# An antibody against a halobacterial DUF7344 protein

One aspartate stands out at this site: it sits in a loop of the target, flanked by arginines from the starting antibody. The target is a DUF7344 domain-containing protein from Halobacteria, possibly just one domain of it, and the binder is an antibody Fv.

Target sequence: MTASQLPKRDRRYDLLAAPRRRHLLSLLCEHDRLNLEVLTVELTAREIGVVDGSVPADARRRVRIALVHNHLPRLADHDLVAYDLQTGTIVPAEGFDALEPTVERLCDRSSTASEPAASD

Starting design: VH: EVQLVESGAEVKKPGASVKVSCKASGYTFTDYRMHWVRQAPGQRLEWMGWIRALTGKTKYSQKFQDRVTITRDTSASTAYMELSSLRSEDTAIYYCARMLINPLRFVKYEYDDDGDYWGQGTLVTVSS VL: QSALTQPASVSGSPGQSITISCTGTSSDVRLIKSASWFQQHPGKAPKLMLYDVSNRASGVSSRFSGSKSGNTASLTISGLQAEDEADYYCSSKIGSSVYVFGGGTKLTVL

Predicted structure:
């Protein structure tokens, strides 16, 4: 059985397994639009444990690559986000409202700037 | 420049409804949610709810959830708050606000606007 | 009965420092990530001074600072000036994306 034959709820659990995807979605709970470059720095800073956004260029580049080639396409395939790489705009898609109560509970966590990134 | 312009003052009788509008300009309306906050004379601020302008999703204060409806018209860049079953205790100034709640604060590029913006306030008087 | 408790009033003389407290009164109030402070002069809309506990809003003087300890957020105004006389409100989340204001504190500059 391929992943496309599974119920959408089961595949959404797979999406929420990655801390980086959870953090992205939690930011959309609080913001109505994200910018790719700002999001990249925010996620990188959280993963390496800095609080001022000073991140090594290599770490930022790796996170950006993962966002562009893995996380954003997967979230868009499940209708959770829409994104435009030319403008760098990321917004909630129509499926986001159904997931939002679950993500909002995750948004109530204490700050964990050192939380490890999910690897692909 | 960001501006939020609210509709004019209203006088209502108990049991009626009121609908206040808030026209936004100077920014992309769908990029931000709109909050509604009221303040009775000499009283504290009360958060009523918000609407995500892009999707129309709302969240309401428990106190008001049975009587408040927040909507928007994206083509007019306008948010609306309707309060039903009015009582004298609903006499207040009603504000719309684009509030800075949980900004991304690690790259200057996207957080350049670290401010909030409020409408001028709409006085709603409920009297018999 | 606000979920956020503030003193009703505080006062100070020009040049002094004053502190206004804001304490969550239930386990549902989360002041660590979302505490904000608003200044309101009579007849005017509120103005954001601090967000996320300690970050100053655009254009806000460095005389305004914020901190937290446990479930209490604090606003400190150093070098008190006459124009600081206003009402001050804290605000925070209660649960996910639901917000509340404190009862407000009237600051008088003597």
């Amino acid at each position: 059985m391929t992943a496309s034959q599974l119920p959408k709820r089961d595949r959404r659990y797979d999406l929420l397994a990655a801390p980086r995807r959870r953090h992205l979605l939690s930011l959309l709970c609080e913001h109505d639009r994200l910018n790719l470059e700002v999001l990249t720095v925010e996620l990188t800073a959280r993963e390496i444990g800095v609080v001022d956004g000073s991140v090594p260029a290599d770490a930022r580049r790796r996170v950006r690559i993962a966002l562009v080639h893995n996380h954003l396409p997967r979230l868009a395939d499940h209708d959770l986000v829409a994104y435009d790489l030319q403008t760098g705009t990321i917004v909630p898609a129509e499926g986001f409202d159904a997931l939002e109560p679950t993500v909002e509970r995750l948004c109530d966590r204490s700050s964990t700037a050192s939380e490890p990134a999910a690897s692909d | 420049e960001v501006q939020l312009v609210e509709s004019g003052a209203e006088v209502k009788k108990p049991g009626a409804s009121v609908k206040v509008s808030c026209k936004a300009s100077g920014y992309t309306f769908t990029d931000y949610r709109m909050h509604w906050v009221r303040q009775a004379p000499g009283q504290r601020l009360e958060w009523m709810g918000w609407i995500r302008a892009l999707t129309g999703k709302t969240k309401y204060s428990q106190k008001f959830q049975d009587r408040v409806t927040i909507t928007r018209d994206t083509s007019a860049s306008t948010a609306y708050m309707e309060l039903s079953s009015l009582r004298s205790e609903d006499t207040a100034i009603y504000y719309c606000a684009r509030m800075l709640i949980n900004p991304l604060r690690f790259v200057k590029y996207e957080y350049d606007d670290d401010g909030d913006y409020w409408g001028q306030g709409t006085l709603v008087t409920v009297s018999s | 009965q606000s979920a956020l408790t503030q003193p009703a009033s505080v006062s100070g003389s020009p040049g002094q420092s004053i502190t206004i407290s804001c304490t969550g009164t239930s386990s549902d109030v989360r002041l660590i990530k979302s505490a904000s402070w608003f200044q309101q002069h009579p007849g005017k809309a509120p103005k954001l001074m601090l967000y996320d506990v300690s970050n100053r809003a655009s254009g806000v003087s460095s005389r305004f600072s914020g901190s937290k300890s446990g479930n209490t957020a604090s606003l400190t105004i150093s070098g008190l000036q006459a124009e600081d006389e206003a009402d001050y409100y804290c605000s925070s989340k209660i649960g996910s994306s639901v917000y509340v204001f404190g009862g407000g504190t009237k600051l008088t500059v003597l």

All structures and binding outcomes here are computed, not measured. Numbering runs sequentially along each chain rather than following an antibody scheme. Each trial is compared with the parent, the best design so far.

## CDR-H3 and the target helix bearing E42

Trial 1. Would swapping the parent for the heavy-chain N102G and F106Y variant improve binding?

Result: Yes, a predicted improvement, and both mutations carry forward. F106 lay against target V41, E42 and G53. The tyrosine spreads over target E42, A45, R46, V50 and V51, and its backbone hydrogen-bonds to E42. G102 gives up the asparagine's packing on target E30 and backbone bond to H31. The tyrosine's broader fit may outweigh that loss, but neither mutation is tested alone.

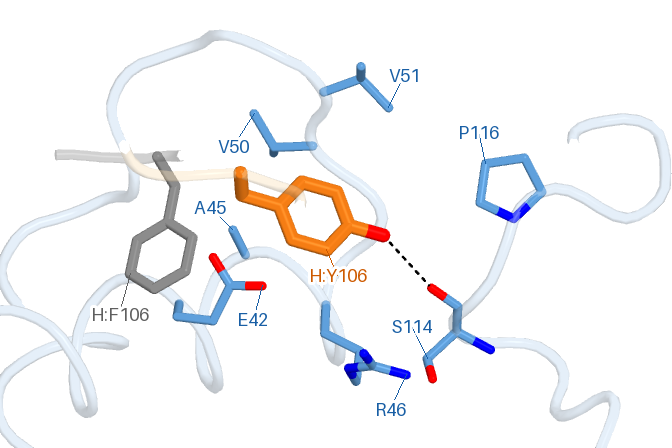
Heavy-chain F106Y near target E42, A45, R46, V50 and V51, with the old side chain gray, the new one orange and target residues blue. Each close-up shows one of several predicted models, with close polar atoms joined by dashes; only those that persist from model to model count as bonds in the text.

Trial 2. Which way does affinity move with heavy-chain R33N, R52F, V107N and Y111P?

Result: Sharply downward in the prediction, with no reliable pose. In the parent, heavy-chain R33 and R52 both form salt bridges with target D32, the loop aspartate, and R52 also reaches target D97 and E100. Losing their positive charge is a plausible cause, though V107's packing on the target helix is also at stake.

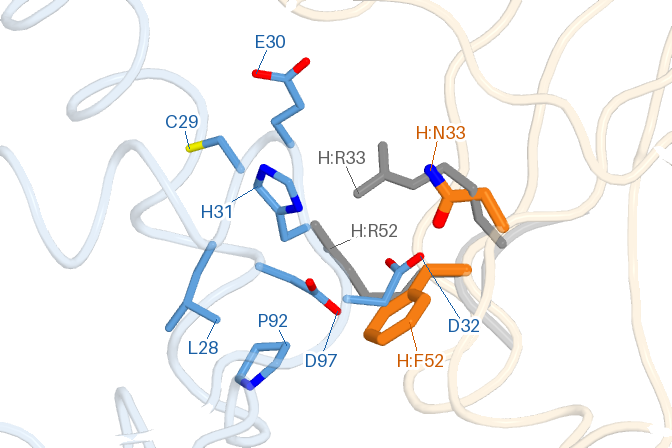
Heavy-chain R52F and R33N, laid onto the parent's pose near target C29, D32, P92 and D97.

Trial 3. Does the heavy-chain Y109E variant hold the target more tightly?

Result: Seemingly not; its predicted grip loosens greatly. The tyrosine rested on target V38, whereas glutamate finds no lasting partner. The pose shifts, and heavy-chain V107 loses target E42. A carboxylate probably suits neither the nonpolar valine nor its acidic surroundings.

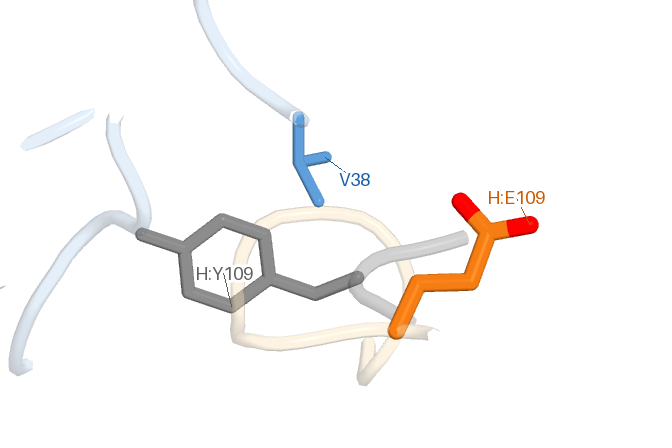
Heavy-chain Y109E near target V38, with the parent laid onto the new pose.

Trial 4. Would heavy-chain R105P and Y106G improve on the parent?

Result: No, a large predicted setback, and the complex cannot be placed with confidence. Both original residues hydrogen-bond to target E42 through their backbones. Proline has no amide hydrogen to donate and glycine has no ring to pack, so either could undermine this part of the loop.

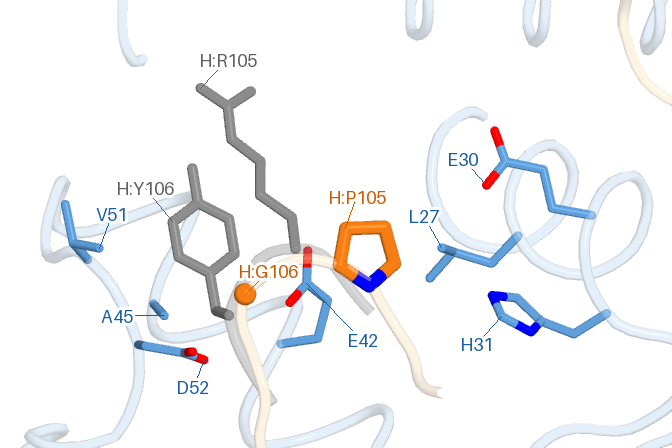
Heavy-chain Y106G and R105P near target H31, E42, A45 and V51.

Trial 5. Where does affinity go with heavy-chain R33I, Y106P, Y111H and D112E?

Result: Predicted affinity falls steeply, and no dependable pose emerges. Isoleucine cannot replace the arginine's salt bridge to target D32, and proline lacks the ring and amide hydrogen that Y106 offers target E42. Heavy-chain Y111 and D112 had little or no contact, making them less likely culprits.

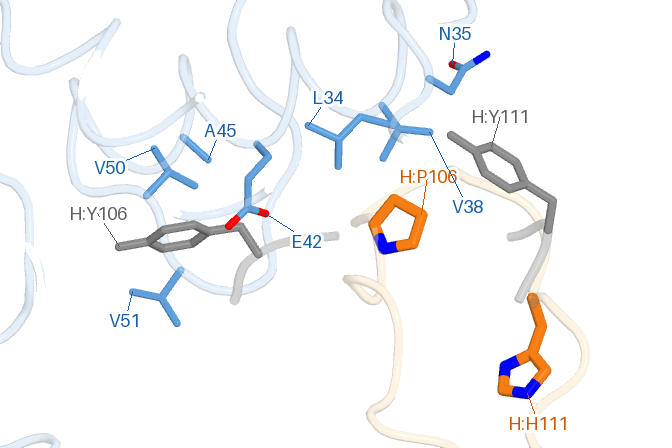
Heavy-chain Y106P and Y111H, laid onto the parent's pose near target N35, V38, E42 and A45.

## The heavy chain around the target's D32 loop

Trial 6. Does the variant with heavy-chain D31Y, Y32F, R105K and V107T grip more tightly?

Result: Seemingly yes, by prediction, and it becomes the parent. T107 keeps the valine's branched shape and its packing on target V41 and E42, while adding a hydroxyl bond to E42. Y31 packs on target R33 without the aspartate's salt bridge. K105 retains the backbone bond to target E42, and F32 only grazes the target. Heavy-chain Y111 also settles against target H31. The credit belongs to the set.

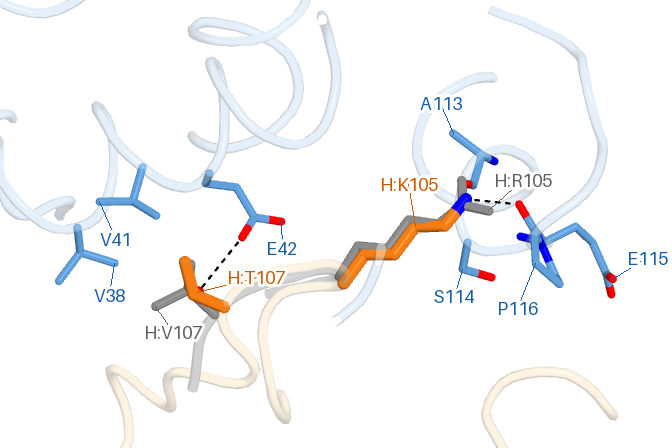
Heavy-chain R105K and V107T near target V38, V41, E42 and E115.

Trial 7. Would trading the parent for heavy-chain R33Y and Y106K help?

Result: No, a predicted setback. Y33 still touches target D32 but loses the arginine's salt bridge and hydrogen bonds. K106 leaves the target helix, although acidic E42 might seem a natural partner. The pose shifts, and heavy-chain R52 also lets go of target D32.

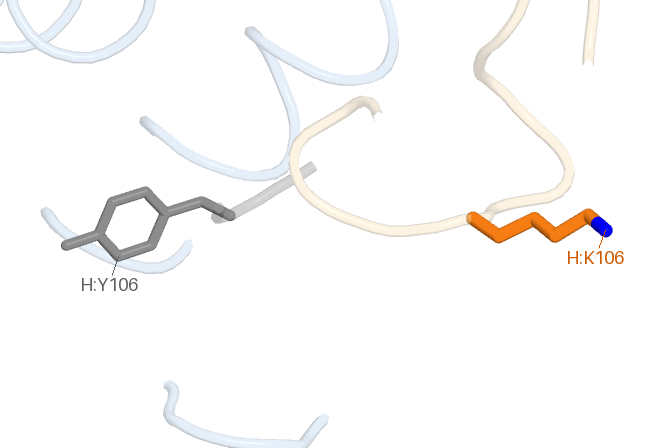
Heavy-chain Y106K, with the parent laid onto the new pose and no target residue close enough to draw.

Trial 8. Which direction does affinity take with heavy-chain Y31R and Y111F?

Result: Far downward, as modelled. R31 brings a positive charge up against target R33, where the tyrosine was neutral. F111 still packs on target L34 and N35, but loses H31, V38 and the hydrogen bond to N35's backbone. Both repulsion and the missing hydroxyl may contribute.

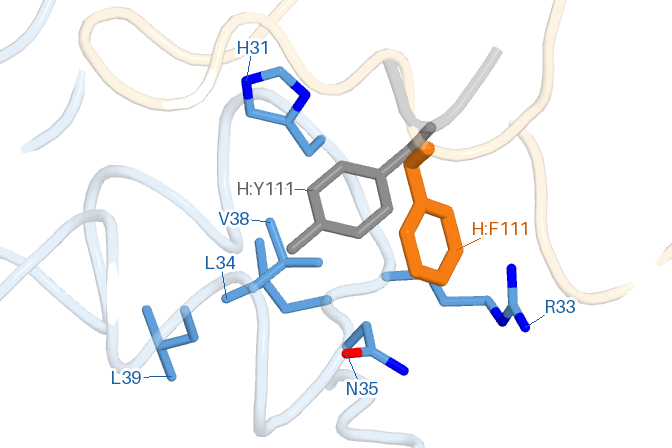
Heavy-chain Y111F near target H31, R33, L34, N35 and V38.

## The light chain and CDR-H2

Trial 9. Does light-chain G95K tighten the hold?

Result: Seemingly not; the predicted grip stays similar, and the parent is kept. Glycine only brushed target D108 and S111, and lysine makes no persistent contact. A nearby acid evidently does not guarantee a salt bridge.

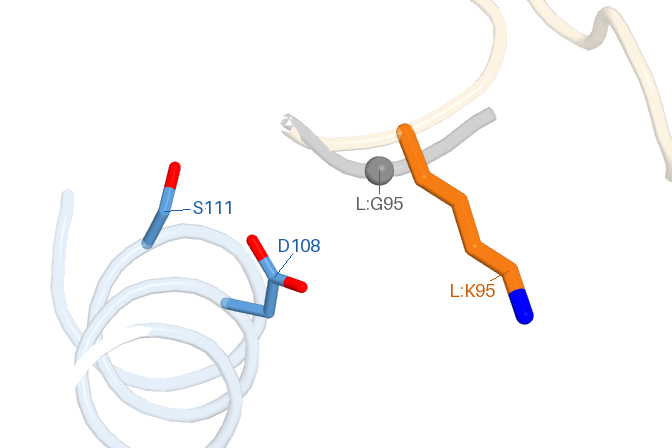
Light-chain G95K near target D108 and S111.

Trial 10. Would heavy-chain F32N and K57H make a better binder?

Result: No, the prediction is a lateral change, so neither is kept. H57 stays against target D97 but lacks the lysine's salt bridge to E100. N32 now packs on target D32, while heavy-chain R52 loses that partner. Gains and losses may cancel.

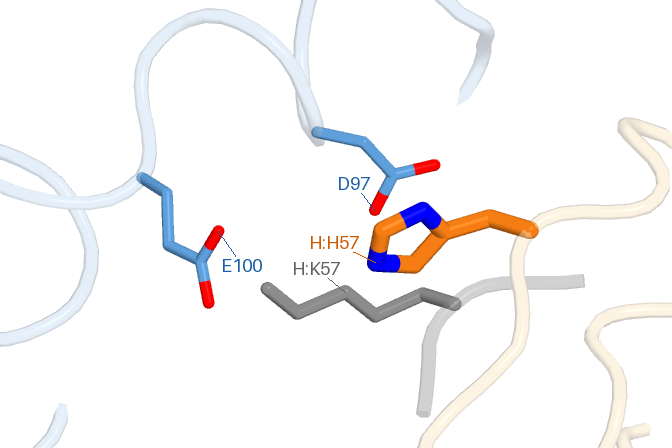
Heavy-chain K57H near target D97 and E100.

Trial 11. How does affinity move with heavy-chain T107S and Y111E plus light-chain K93R and S96P?

Result: Nowhere; predicted affinity stays about level, and the parent remains. The pose shifts, and S107 and E111 lose their predecessors' contacts. R93 keeps the salt bridge to target E30 and adds a bond to its backbone, while P96 packs on target C29 and C107. These light-chain gains may compensate, so T107 and Y111 do not appear indispensable.

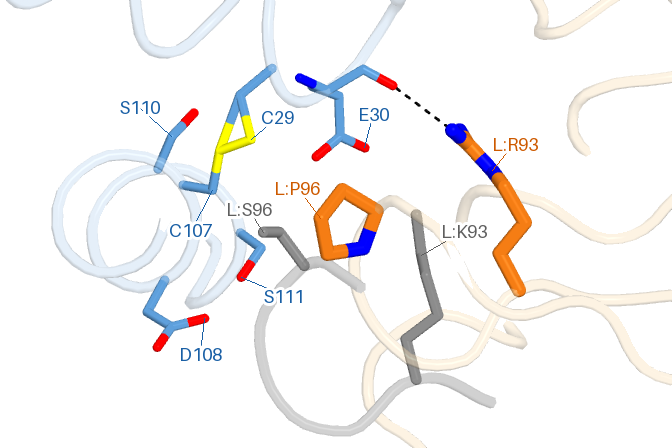
Light-chain S96P and K93R near target C29, E30 and C107.

Trial 12. Is the hold tighter with heavy-chain R52I and I101T plus light-chain R30S and K33H?

Result: Seemingly not; the modelled grip loosens. I52 packs on target V91 but cannot form the arginine's salt bridge to D32. Position 101 moves from target E30 and H31 to D32 as the pose shifts. Neither light-chain position makes steady contact before or after, so the heavy-chain mutations are the likelier cause.

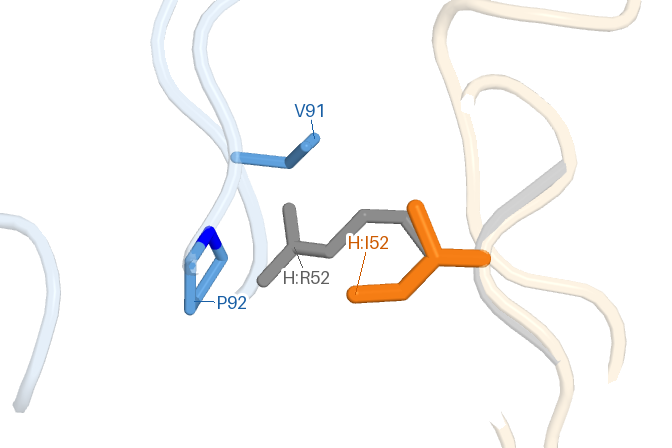
Heavy-chain R52I near target V91 and P92, with the parent laid onto the new pose.

## CDR-H1 and nearby loops

Trial 13. Would heavy-chain R33Y and T55V be an improvement?

Result: No, a large predicted setback. Tyrosine again packs on target D32 without the arginine's polar bonds, and the pose shifts. V55 trades threonine's hydrogen bond to target D97 for packing on A93 and E94. Every variant replacing heavy-chain R33 fares worse, which suggests it anchors the loop, though it never changes alone.

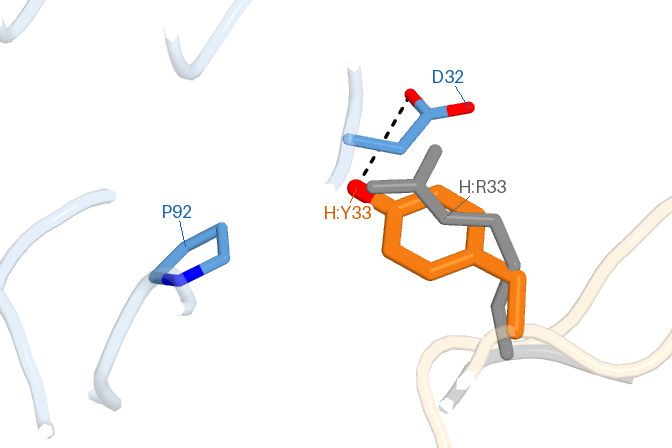
Heavy-chain R33Y near target D32 and P92, with the parent laid onto the new pose.

Trial 14. Which way does affinity go with heavy-chain Y31K and light-chain K33A?

Result: Strongly downward in the prediction. Like arginine in trial 8, K31 places positive charge beside target R33. Light-chain position 33 has no stable contact in either form, so repulsion is the likelier explanation.

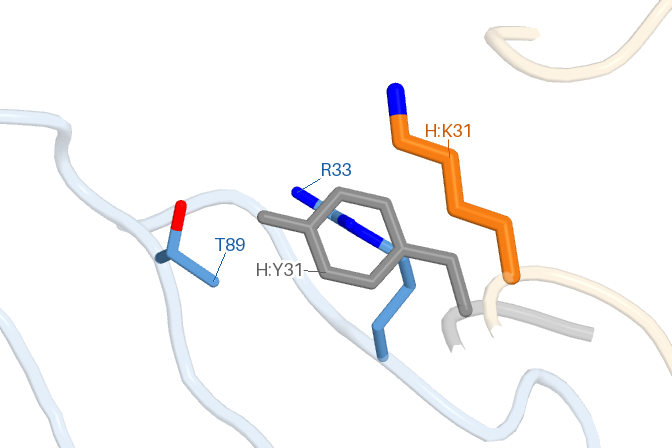
Heavy-chain Y31K near target R33 and T89.

Trial 15. Does heavy-chain D116T hold on more tightly?

Result: Seemingly yes; predicted binding improves, and the mutation is kept. Neither residue at this CDR-H3 position steadily touches the target, so direct contacts do not explain the gain. Removing a negative charge might help against an acidic site, or might alter the loop's shape.

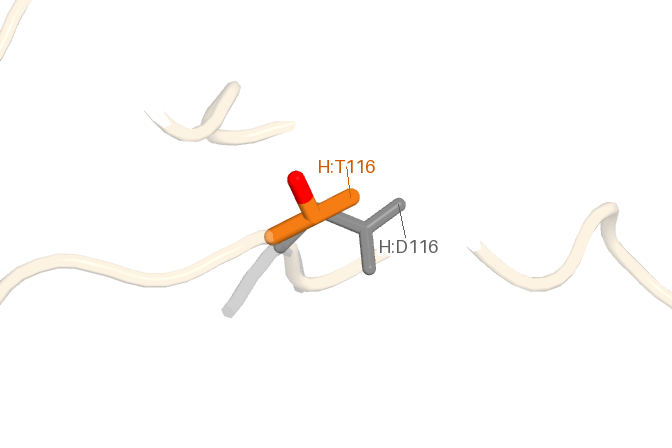
Heavy-chain D116T, with no target residue close enough to draw.

## What this target wants

The best design carries heavy-chain D31Y, Y32F, N102G, R105K, F106Y, V107T and D116T. It is predicted to bind far better than the start, with a confidently modelled interface.

Final design: VH: EVQLVESGAEVKKPGASVKVSCKASGYTFTYFRMHWVRQAPGQRLEWMGWIRALTGKTKYSQKFQDRVTITRDTSASTAYMELSSLRSEDTAIYYCARMLIGPLKYTKYEYDDDGTYWGQGTLVTVSS VL: QSALTQPASVSGSPGQSITISCTGTSSDVRLIKSASWFQQHPGKAPKLMLYDVSNRASGVSSRFSGSKSGNTASLTISGLQAEDEADYYCSSKIGSSVYVFGGGTKLTVL

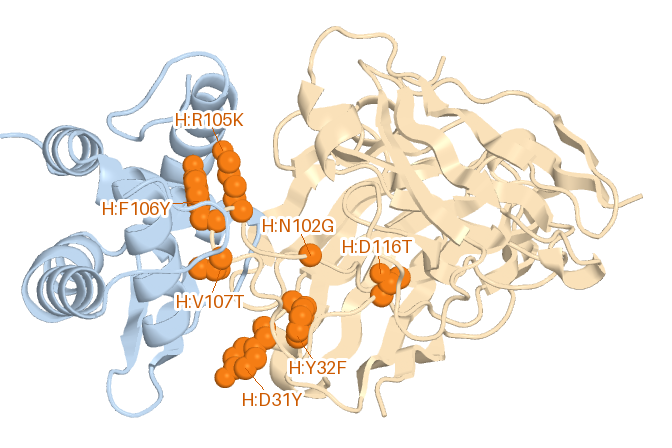
The whole final complex, with the target pale blue, the binder pale orange and side chains that differ from the start as orange spheres.

The predictions favor arginines at heavy-chain 33 and 52, facing target D32 and the acidic D97 and E100. Along the target helix, they favor tyrosines at heavy-chain 106 and 109, backbone hydrogen bonds from 105 through 107 to target E42, and a small branched residue such as threonine at 107. Heavy-chain Y111 against target N35 and light-chain K93 paired with target E30 complete the fit, though both appear more replaceable. Away from the contacts, threonine is preferred to aspartate at heavy-chain 116.

Charge has to match its immediate neighbors. The predictions favor tyrosine over lysine or arginine at heavy-chain 31, beside target R33, and disfavor glutamate at heavy-chain 109, over target V38. They also argue against designs that remove the arginines around target D32 or put proline or glycine in the CDR-H3 stretch that binds target E42.